The binder covers a patch of profilin, an actin-binding protein here taken from rosid plants, made up of the helices at either end of the chain, nearby loops and part of a strand. It is a nanobody that meets this surface with its three CDR loops, and residues are numbered sequentially along each chain, without an antibody numbering scheme.

Target sequence: MSWQTYVDDHLMCDIDGHHLTSAAIVGHDGSVWAQSSNFPQFKPEEIAAIMKDFEEPGSLAPTGLHLGGTKYMVIQGEPGAVIRGKKGSGGVTVKKTGQALIFGIYDEPLTPGQCNMIVERLGDYLIDQGL

Starting binder: EVQLVESGGRLVRTGGSLRLSCAASGDLRGIMVIGWFRQAPGKEREVVAEINDLTGKTWHADFVKGRFTISRDNAKNTVYLQMNSLKPEDTAVYYCAAEQLYAGGTSEIHWGQGTQVTVSS

Predicted structure:
Amino acid sequence: MSWQTYVDDHLMCDIDGHHLTSAAIVGHDGSVWAQSSNFPQFKPEEIAAIMKDFEEPGSLAPTGLHLGGTKYMVIQGEPGAVIRGKKGSGGVTVKKTGQALIFGIYDEPLTPGQCNMIVERLGDYLIDQGL
Amino acid sequence: EVQLVESGGRLVRTGGSLRLSCAASGDLRGIMVIGWFRQAPGKEREVVAEINDLTGKTWHADFVKGRFTISRDNAKNTVYLQMNSLKPEDTAVYYCAAEQLYAGGTSEIHWGQGTQVTVSS
Repeated sequence: MSWQTYVDDHLMCDIDGHHLTSAAIVGHDGSVWAQSSNFPQFKPEEIAAIMKDFEEPGSLAPTGLHLGGTKYMVIQGEPGAVIRGKKGSGGVTVKKTGQALIFGIYDEPLTPGQCNMIVERLGDYLIDQGL
Repeated sequence: EVQLVESGGRLVRTGGSLRLSCAASGDLRGIMVIGWFRQAPGKEREVVAEINDLTGKTWHADFVKGRFTISRDNAKNTVYLQMNSLKPEDTAVYYCAAEQLYAGGTSEIHWGQGTQVTVSS
């Protein structure tokens, strides 16, 4: 099983006939370890801004979470651990592990709670593995 | 370093049963899948069964489905392959393998030494 298998099988898993819109596992430096084929092409600055919020919680709230040119309104997350963003009927969950960022992007009919559960469960597991 | 040691391979008659064991030791963090592979003389190594460390879910190749069962004992860091209804076609060296994932998006496959299974008519 590769890092790509985590994206394809655990993040892009079937949930009542639906799945995340896209998903990725990205190093803290912005390097892509694996991603779904439709994950947006993001800029290094976007990852750096996300990492800054994990280090200094609240830094994204005034300007929003930008990913692949899309802006998400930052909503209640878990400081230092999870950043959550909302746009229309969809959104994004970003989970920080010791070595990586796990991204899940969703839209209806998937709920924010389902996205959070998928992303955060894998993140917690990777943390337990020292990743 | 990860070490995998297989045991239990031997000569059995058609229709017989065997249980293979794979004992894992060393730094096991980041190992996500442990599986059994086999290689018959003159053939490529093929996957027989796998168990996912995160979910505990198992997978078995179609050619062994219903006859072989992979399982594990987490307390002993040991993975098993229960082999029933053995056929001469099952004759092969059986290998335990584990894929260990590393930061930076890389991985390594660790292999055991293999254990010979021979099924006679």

All structures and shifts in binding here come from computation, not from experiment. Each round alters the parent sequence, meaning the best design so far, and is compared with it.

Does T55→D leave binding to the target increased, decreased or unchanged?

Increased, by prediction, and the change enters the parent sequence. This CDR2 position only grazes the target's H10, whether it holds threonine or aspartate. A negative charge may suit the neighboring histidine, but no new contact accounts for the gain.

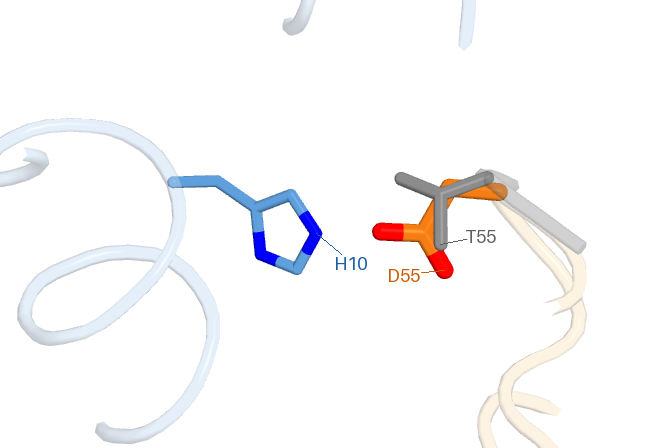
T55→D beside the target's H10, with the old side chain in gray, the new one in orange and target residues in blue. Throughout, dashed lines are the polar contacts of just the one model drawn; only those that persist from model to model count as bonds in the text.

Is D53→S/D55→A a good idea or a bad one for binding?

A bad one: predicted binding drops, and the parent sequence stays. In CDR2, serine 53 keeps the aspartate's hydrogen bond to the target's Y125, while alanine 55 loses the light touch on H10. Removing the negative charges may be the cost, though neither change is tested alone.

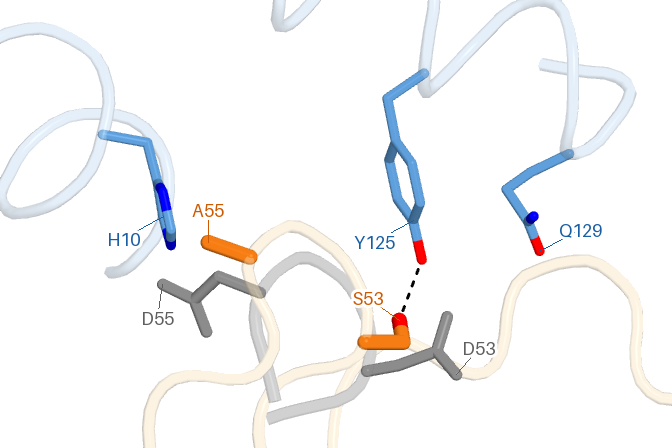
D53→S/D55→A with the target's H10, Y125 and Q129.

How would binding shift if the binder took on D53→W?

It is predicted to weaken, so aspartate stays. The hydrogen bond to the target's Y125 gives way to a glancing contact. Tryptophan seems unable to turn its large ring into packing that would repay the lost bond.

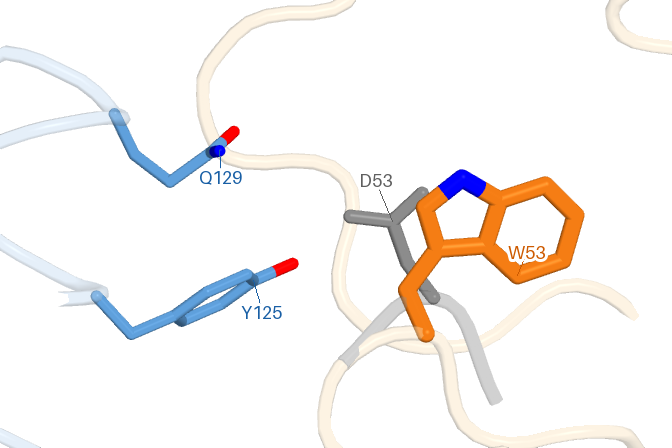
D53→W with the target's Y125 and Q129.

Briefly, what does Y102→D/G105→M do to binding?

It impairs predicted binding severely, and both changes are dropped. In the parent sequence's CDR3, Y102 hydrogen-bonds through its backbone to the target's W3, and G105 brushes W3 and W33. The variant cannot be placed reliably on the target, so its contacts cannot show which change is responsible.

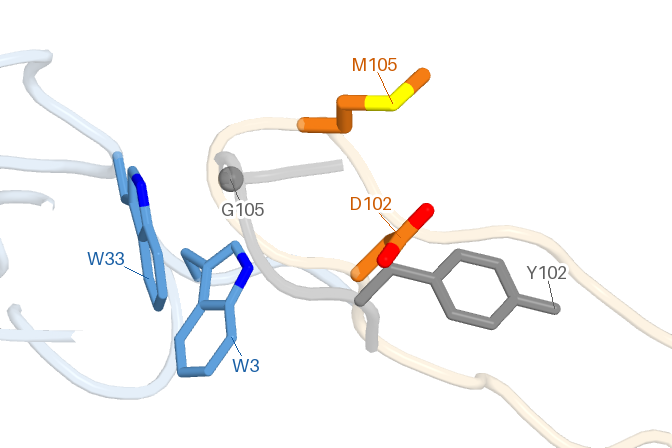
Y102→D/G105→M with the target's W3 and W33.

How should the L54→Y variant rank against the parent sequence?

Far above it in predicted binding, and it becomes the new parent sequence. Leucine at this CDR2 position rests against the target's Y6, H10 and Y125, spanning both helices. Tyrosine keeps that packing, extends it to L122, and hydrogen-bonds to R121 and the backbone of L122. Its ring probably fills the space between the helices while its hydroxyl reaches polar partners.

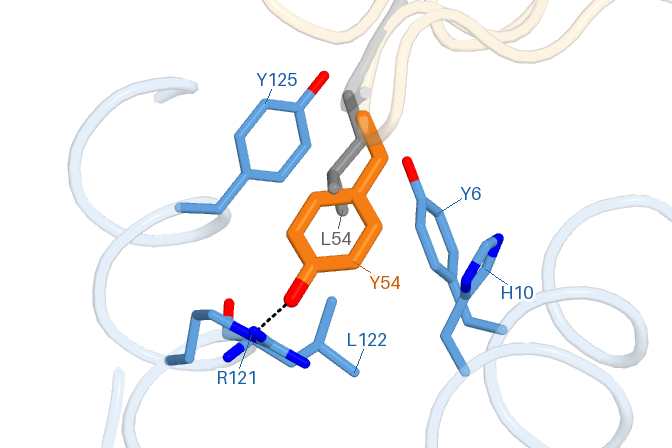
L54→Y among the target's Y6, H10, R121, L122 and Y125.

Is binding increased, decreased or unchanged by A103→Y?

Greatly decreased in the prediction, so alanine stays. Either residue at this CDR3 position lies against the target's W33 and Q99, so the contacts alone do not explain the loss. The site may simply fit a methyl group better than a bulky ring.

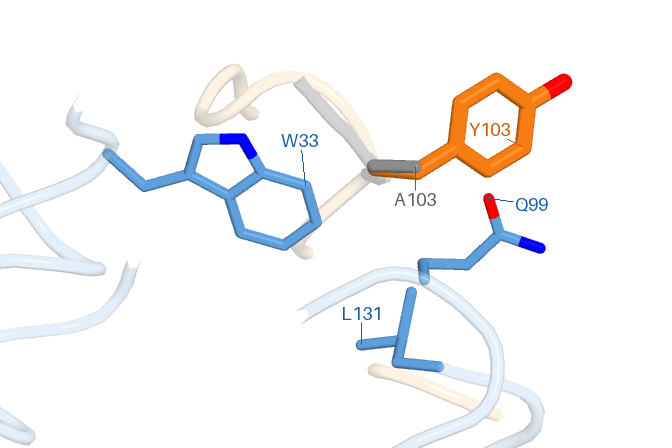
A103→Y with the target's W33, Q99 and L131.

What about G105→I: good or bad for binding?

Bad, as modelled binding falls sharply, and the change is set aside. Isoleucine adds only a faint touch on the target's V32 to those on W3 and W33. Elsewhere, the backbone hydrogen bond to W3 moves from the binder's T106 to G104, and its M32 and E99 gain contacts with the target's M1. This suggests that a side chain at 105 pushes CDR3 into a less favorable shape.

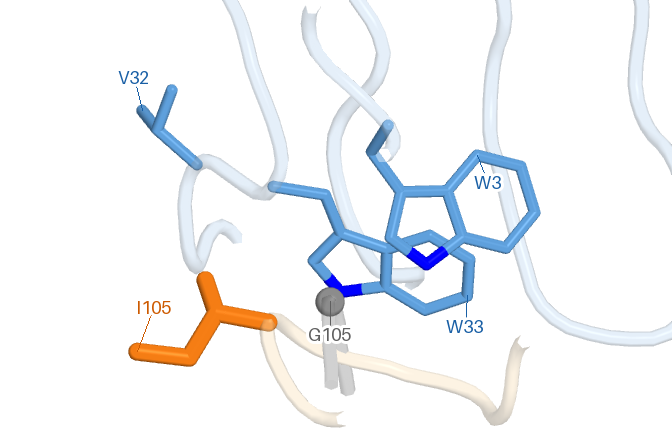
G105→I with the target's W3, V32 and W33.

If the binder took on L101→N, how would binding move?

It is expected to hold about steady, and leucine is retained. Leucine in CDR3 nestles against the target's S2, W3 and Y6; asparagine still packs against the two rings and hydrogen-bonds to S2 and Y6. The binder's M32 also gains contact with H10, while its Y54 loses contact with Y6. The new polar bonds may roughly offset the lost hydrophobic surface.

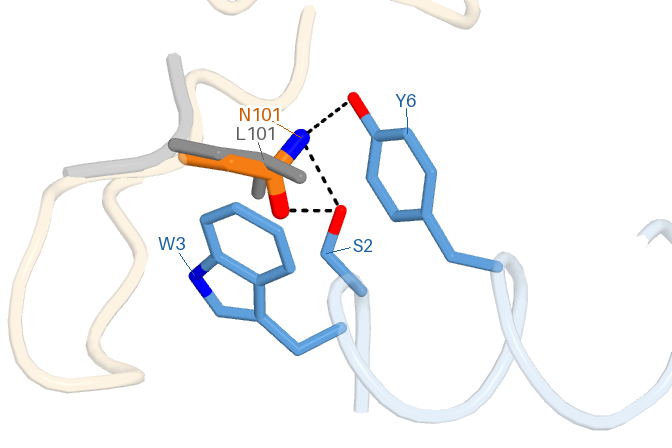
L101→N with the target's S2, W3 and Y6.

In short, how does G105→D affect binding?

It impairs computed binding greatly, so glycine remains. Aspartate skims the target's W3 and no longer reaches W33. As with isoleucine, the backbone bond to W3 passes from the binder's T106 to G104, and E99 gains a bond to the backbone of the target's M1. Such different side chains having the same effect suggests that the loop needs glycine's small size or flexibility.

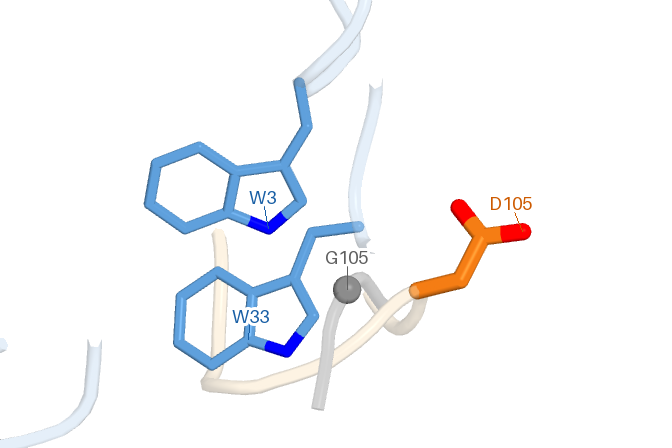
G105→D with the target's W3 and W33.

Where does M32→A/T106→I rank beside the parent sequence?

Above it in predicted binding, and both changes are carried forward. In CDR1, methionine 32 lies against the target's Y6 and Y125, whereas alanine only just reaches Y6. In CDR3, isoleucine 106 keeps threonine's backbone hydrogen bond to W3. The contacts do not explain the gain, and neither change can be credited alone.

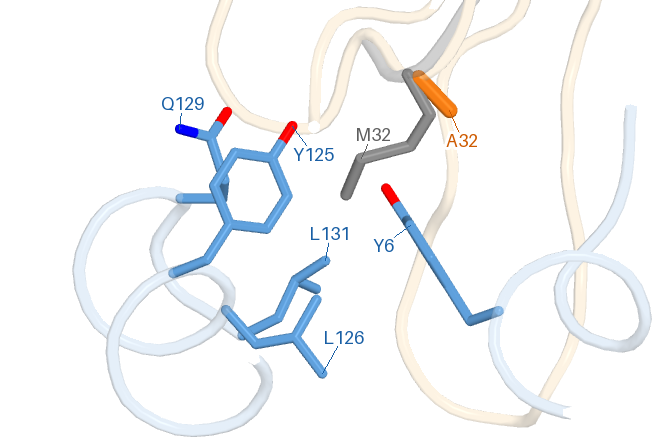
M32→A with the target's Y6, Y125, L126, Q129 and L131.

Does R29→Q/Y54→M increase binding, decrease it or leave it unchanged?

It decreases predicted binding by a wide margin and is not kept. In CDR1, position 29 trades packing against the target's Q129 for a hydrogen bond to the backbone of D128. Methionine 54 touches both helices but lacks tyrosine's bond to the L122 backbone, and the binder's N52 loses a hydrogen bond to H10. Those lost bonds are plausible causes, though the change at 29 may contribute.

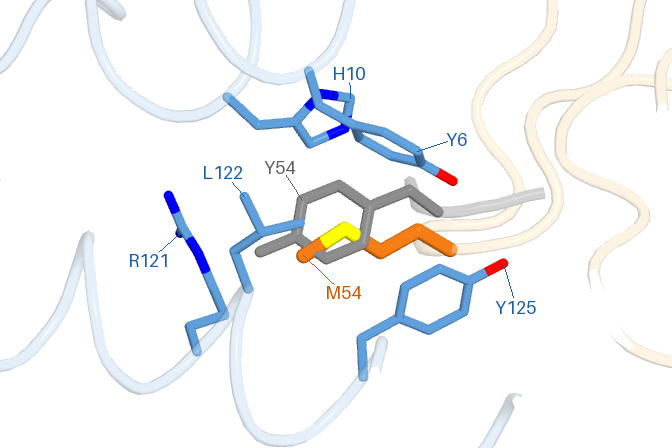
Y54→M among the target's Y6, H10, R121, L122 and Y125.

Would N52→R/Y54→F be a good move or a bad one?

A bad one: computed affinity drops, and the parent sequence stands. Arginine 52 in CDR2 replaces the hydrogen bond to the target's H10 with packing there and a salt bridge to D9. Phenylalanine 54 still lies against H10, L122 and Y125 and adds R121, but has no hydroxyl for the L122 backbone. The salt bridge apparently does not make up for what the pair gives away.

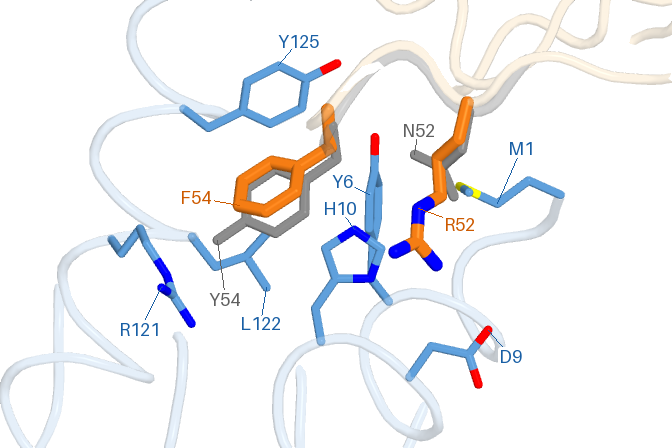
N52→R/Y54→F with the target's M1, Y6, D9, H10, R121, L122 and Y125.

How would binding respond to Y54→I?

It is predicted to weaken greatly, so tyrosine stays. Isoleucine contacts the target's Y6, H10 and Y125, and the binder's A32 settles against Y6, but both the packing and the hydrogen bond at L122 disappear. This single change supports the inference that reaching L122 is much of tyrosine's value.

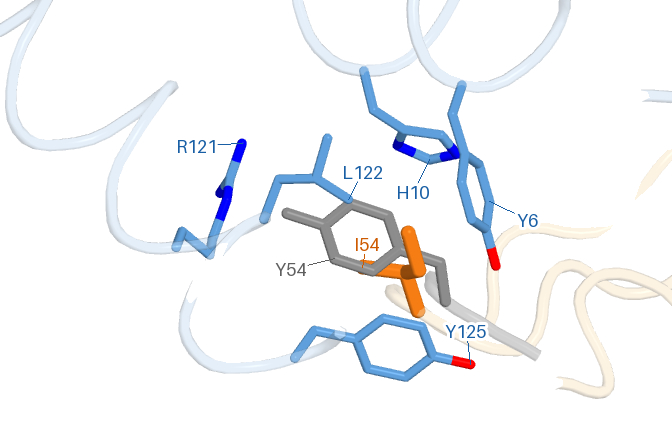
Y54→I among the target's Y6, H10, R121, L122 and Y125.

Briefly, what is the effect of I106→S on binding?

Essentially none is predicted, and isoleucine remains. Serine makes the same backbone hydrogen bond to the target's W3, which suggests that the main chain matters more here than the side chain.

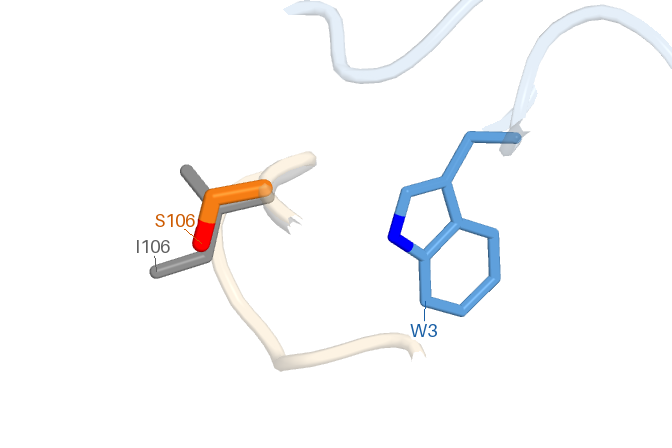
I106→S beside the target's W3.

How does the Y102→V variant rank against the parent sequence?

Below it in predicted binding, so the change is dropped. Valine preserves the backbone hydrogen bond to the target's W3, but the binder's N52 loses its bond to H10. The tyrosine ring may help seat the binder in a way its direct contacts do not reveal.

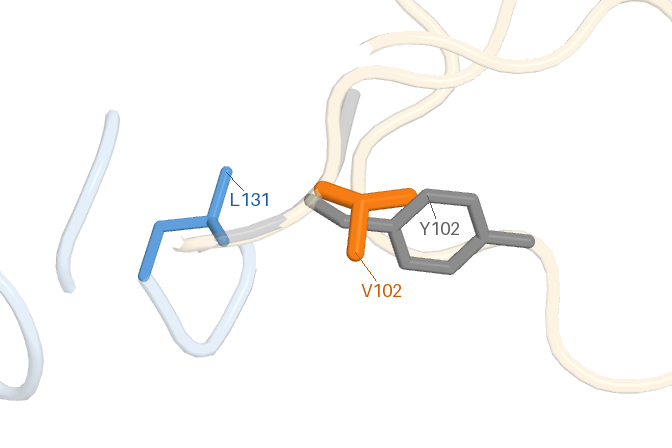
Y102→V with the target's L131.

With R29→E/G105→W, is binding increased, decreased or unchanged?

Sharply decreased, by prediction, and neither change is kept. In the parent sequence, R29 leans on the target's Q129 and G105 sits lightly by W3 and W33, but the variant yields no trustworthy bound structure. Tryptophan at 105 is a likely culprit given the earlier rounds, although the charge reversal at 29 is not tested separately.

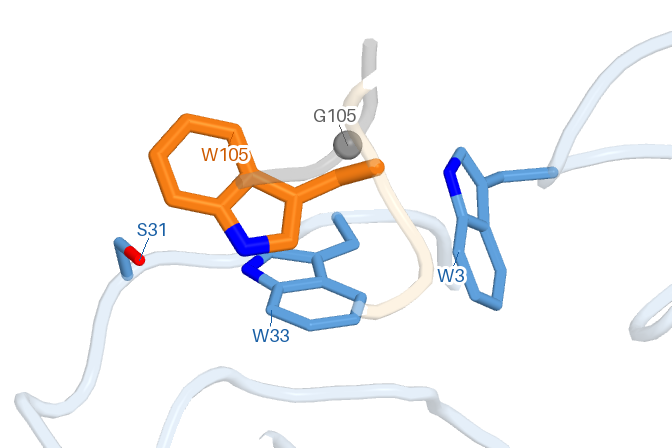
G105→W, with the variant laid onto the earlier design's pose, near the target's W3, S31 and W33.

Which design comes out best overall?

The one carrying M32→A/L54→Y/T55→D/T106→I, which has a confidently modelled interface and is predicted to bind far better than the start.

Its sequence: EVQLVESGGRLVRTGGSLRLSCAASGDLRGIAVIGWFRQAPGKEREVVAEINDYDGKTWHADFVKGRFTISRDNAKNTVYLQMNSLKPEDTAVYYCAAEQLYAGGISEIHWGQGTQVTVSS

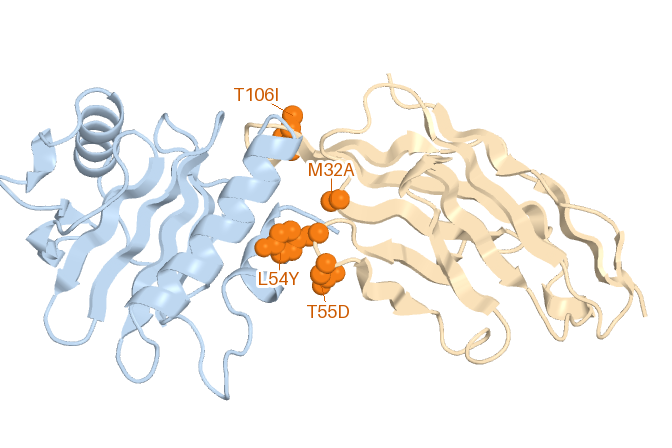
The whole final complex, with the target in pale blue, the binder in pale orange and the side chains that differ from the start as orange spheres.

What does this target want from a binder?

In CDR2, the predictions favor tyrosine at 54, its ring against the target's H10, L122 and Y125 and its hydroxyl within reach of the L122 backbone. Around it they favor short polar side chains: asparagine at 52 bonding to H10, aspartate at 53 bonding to Y125, and aspartate at 55. In CDR1, R29 and G30 hold the target's Q129, while V33 joins CDR3's E99 against the target's M1.

In CDR3, they favor a loop that offers the backbone of 102 and 106 to the target's W3, with tyrosine at 102, alanine at 103 and glycine at 105. Position 101 accepts leucine or asparagine, and 106 isoleucine or serine; alanine at 32 is supported only as a pair with the change at 106. The predictions argue against a side chain at 105, a bulky ring at 53 or 103, and giving up the tyrosine at 54.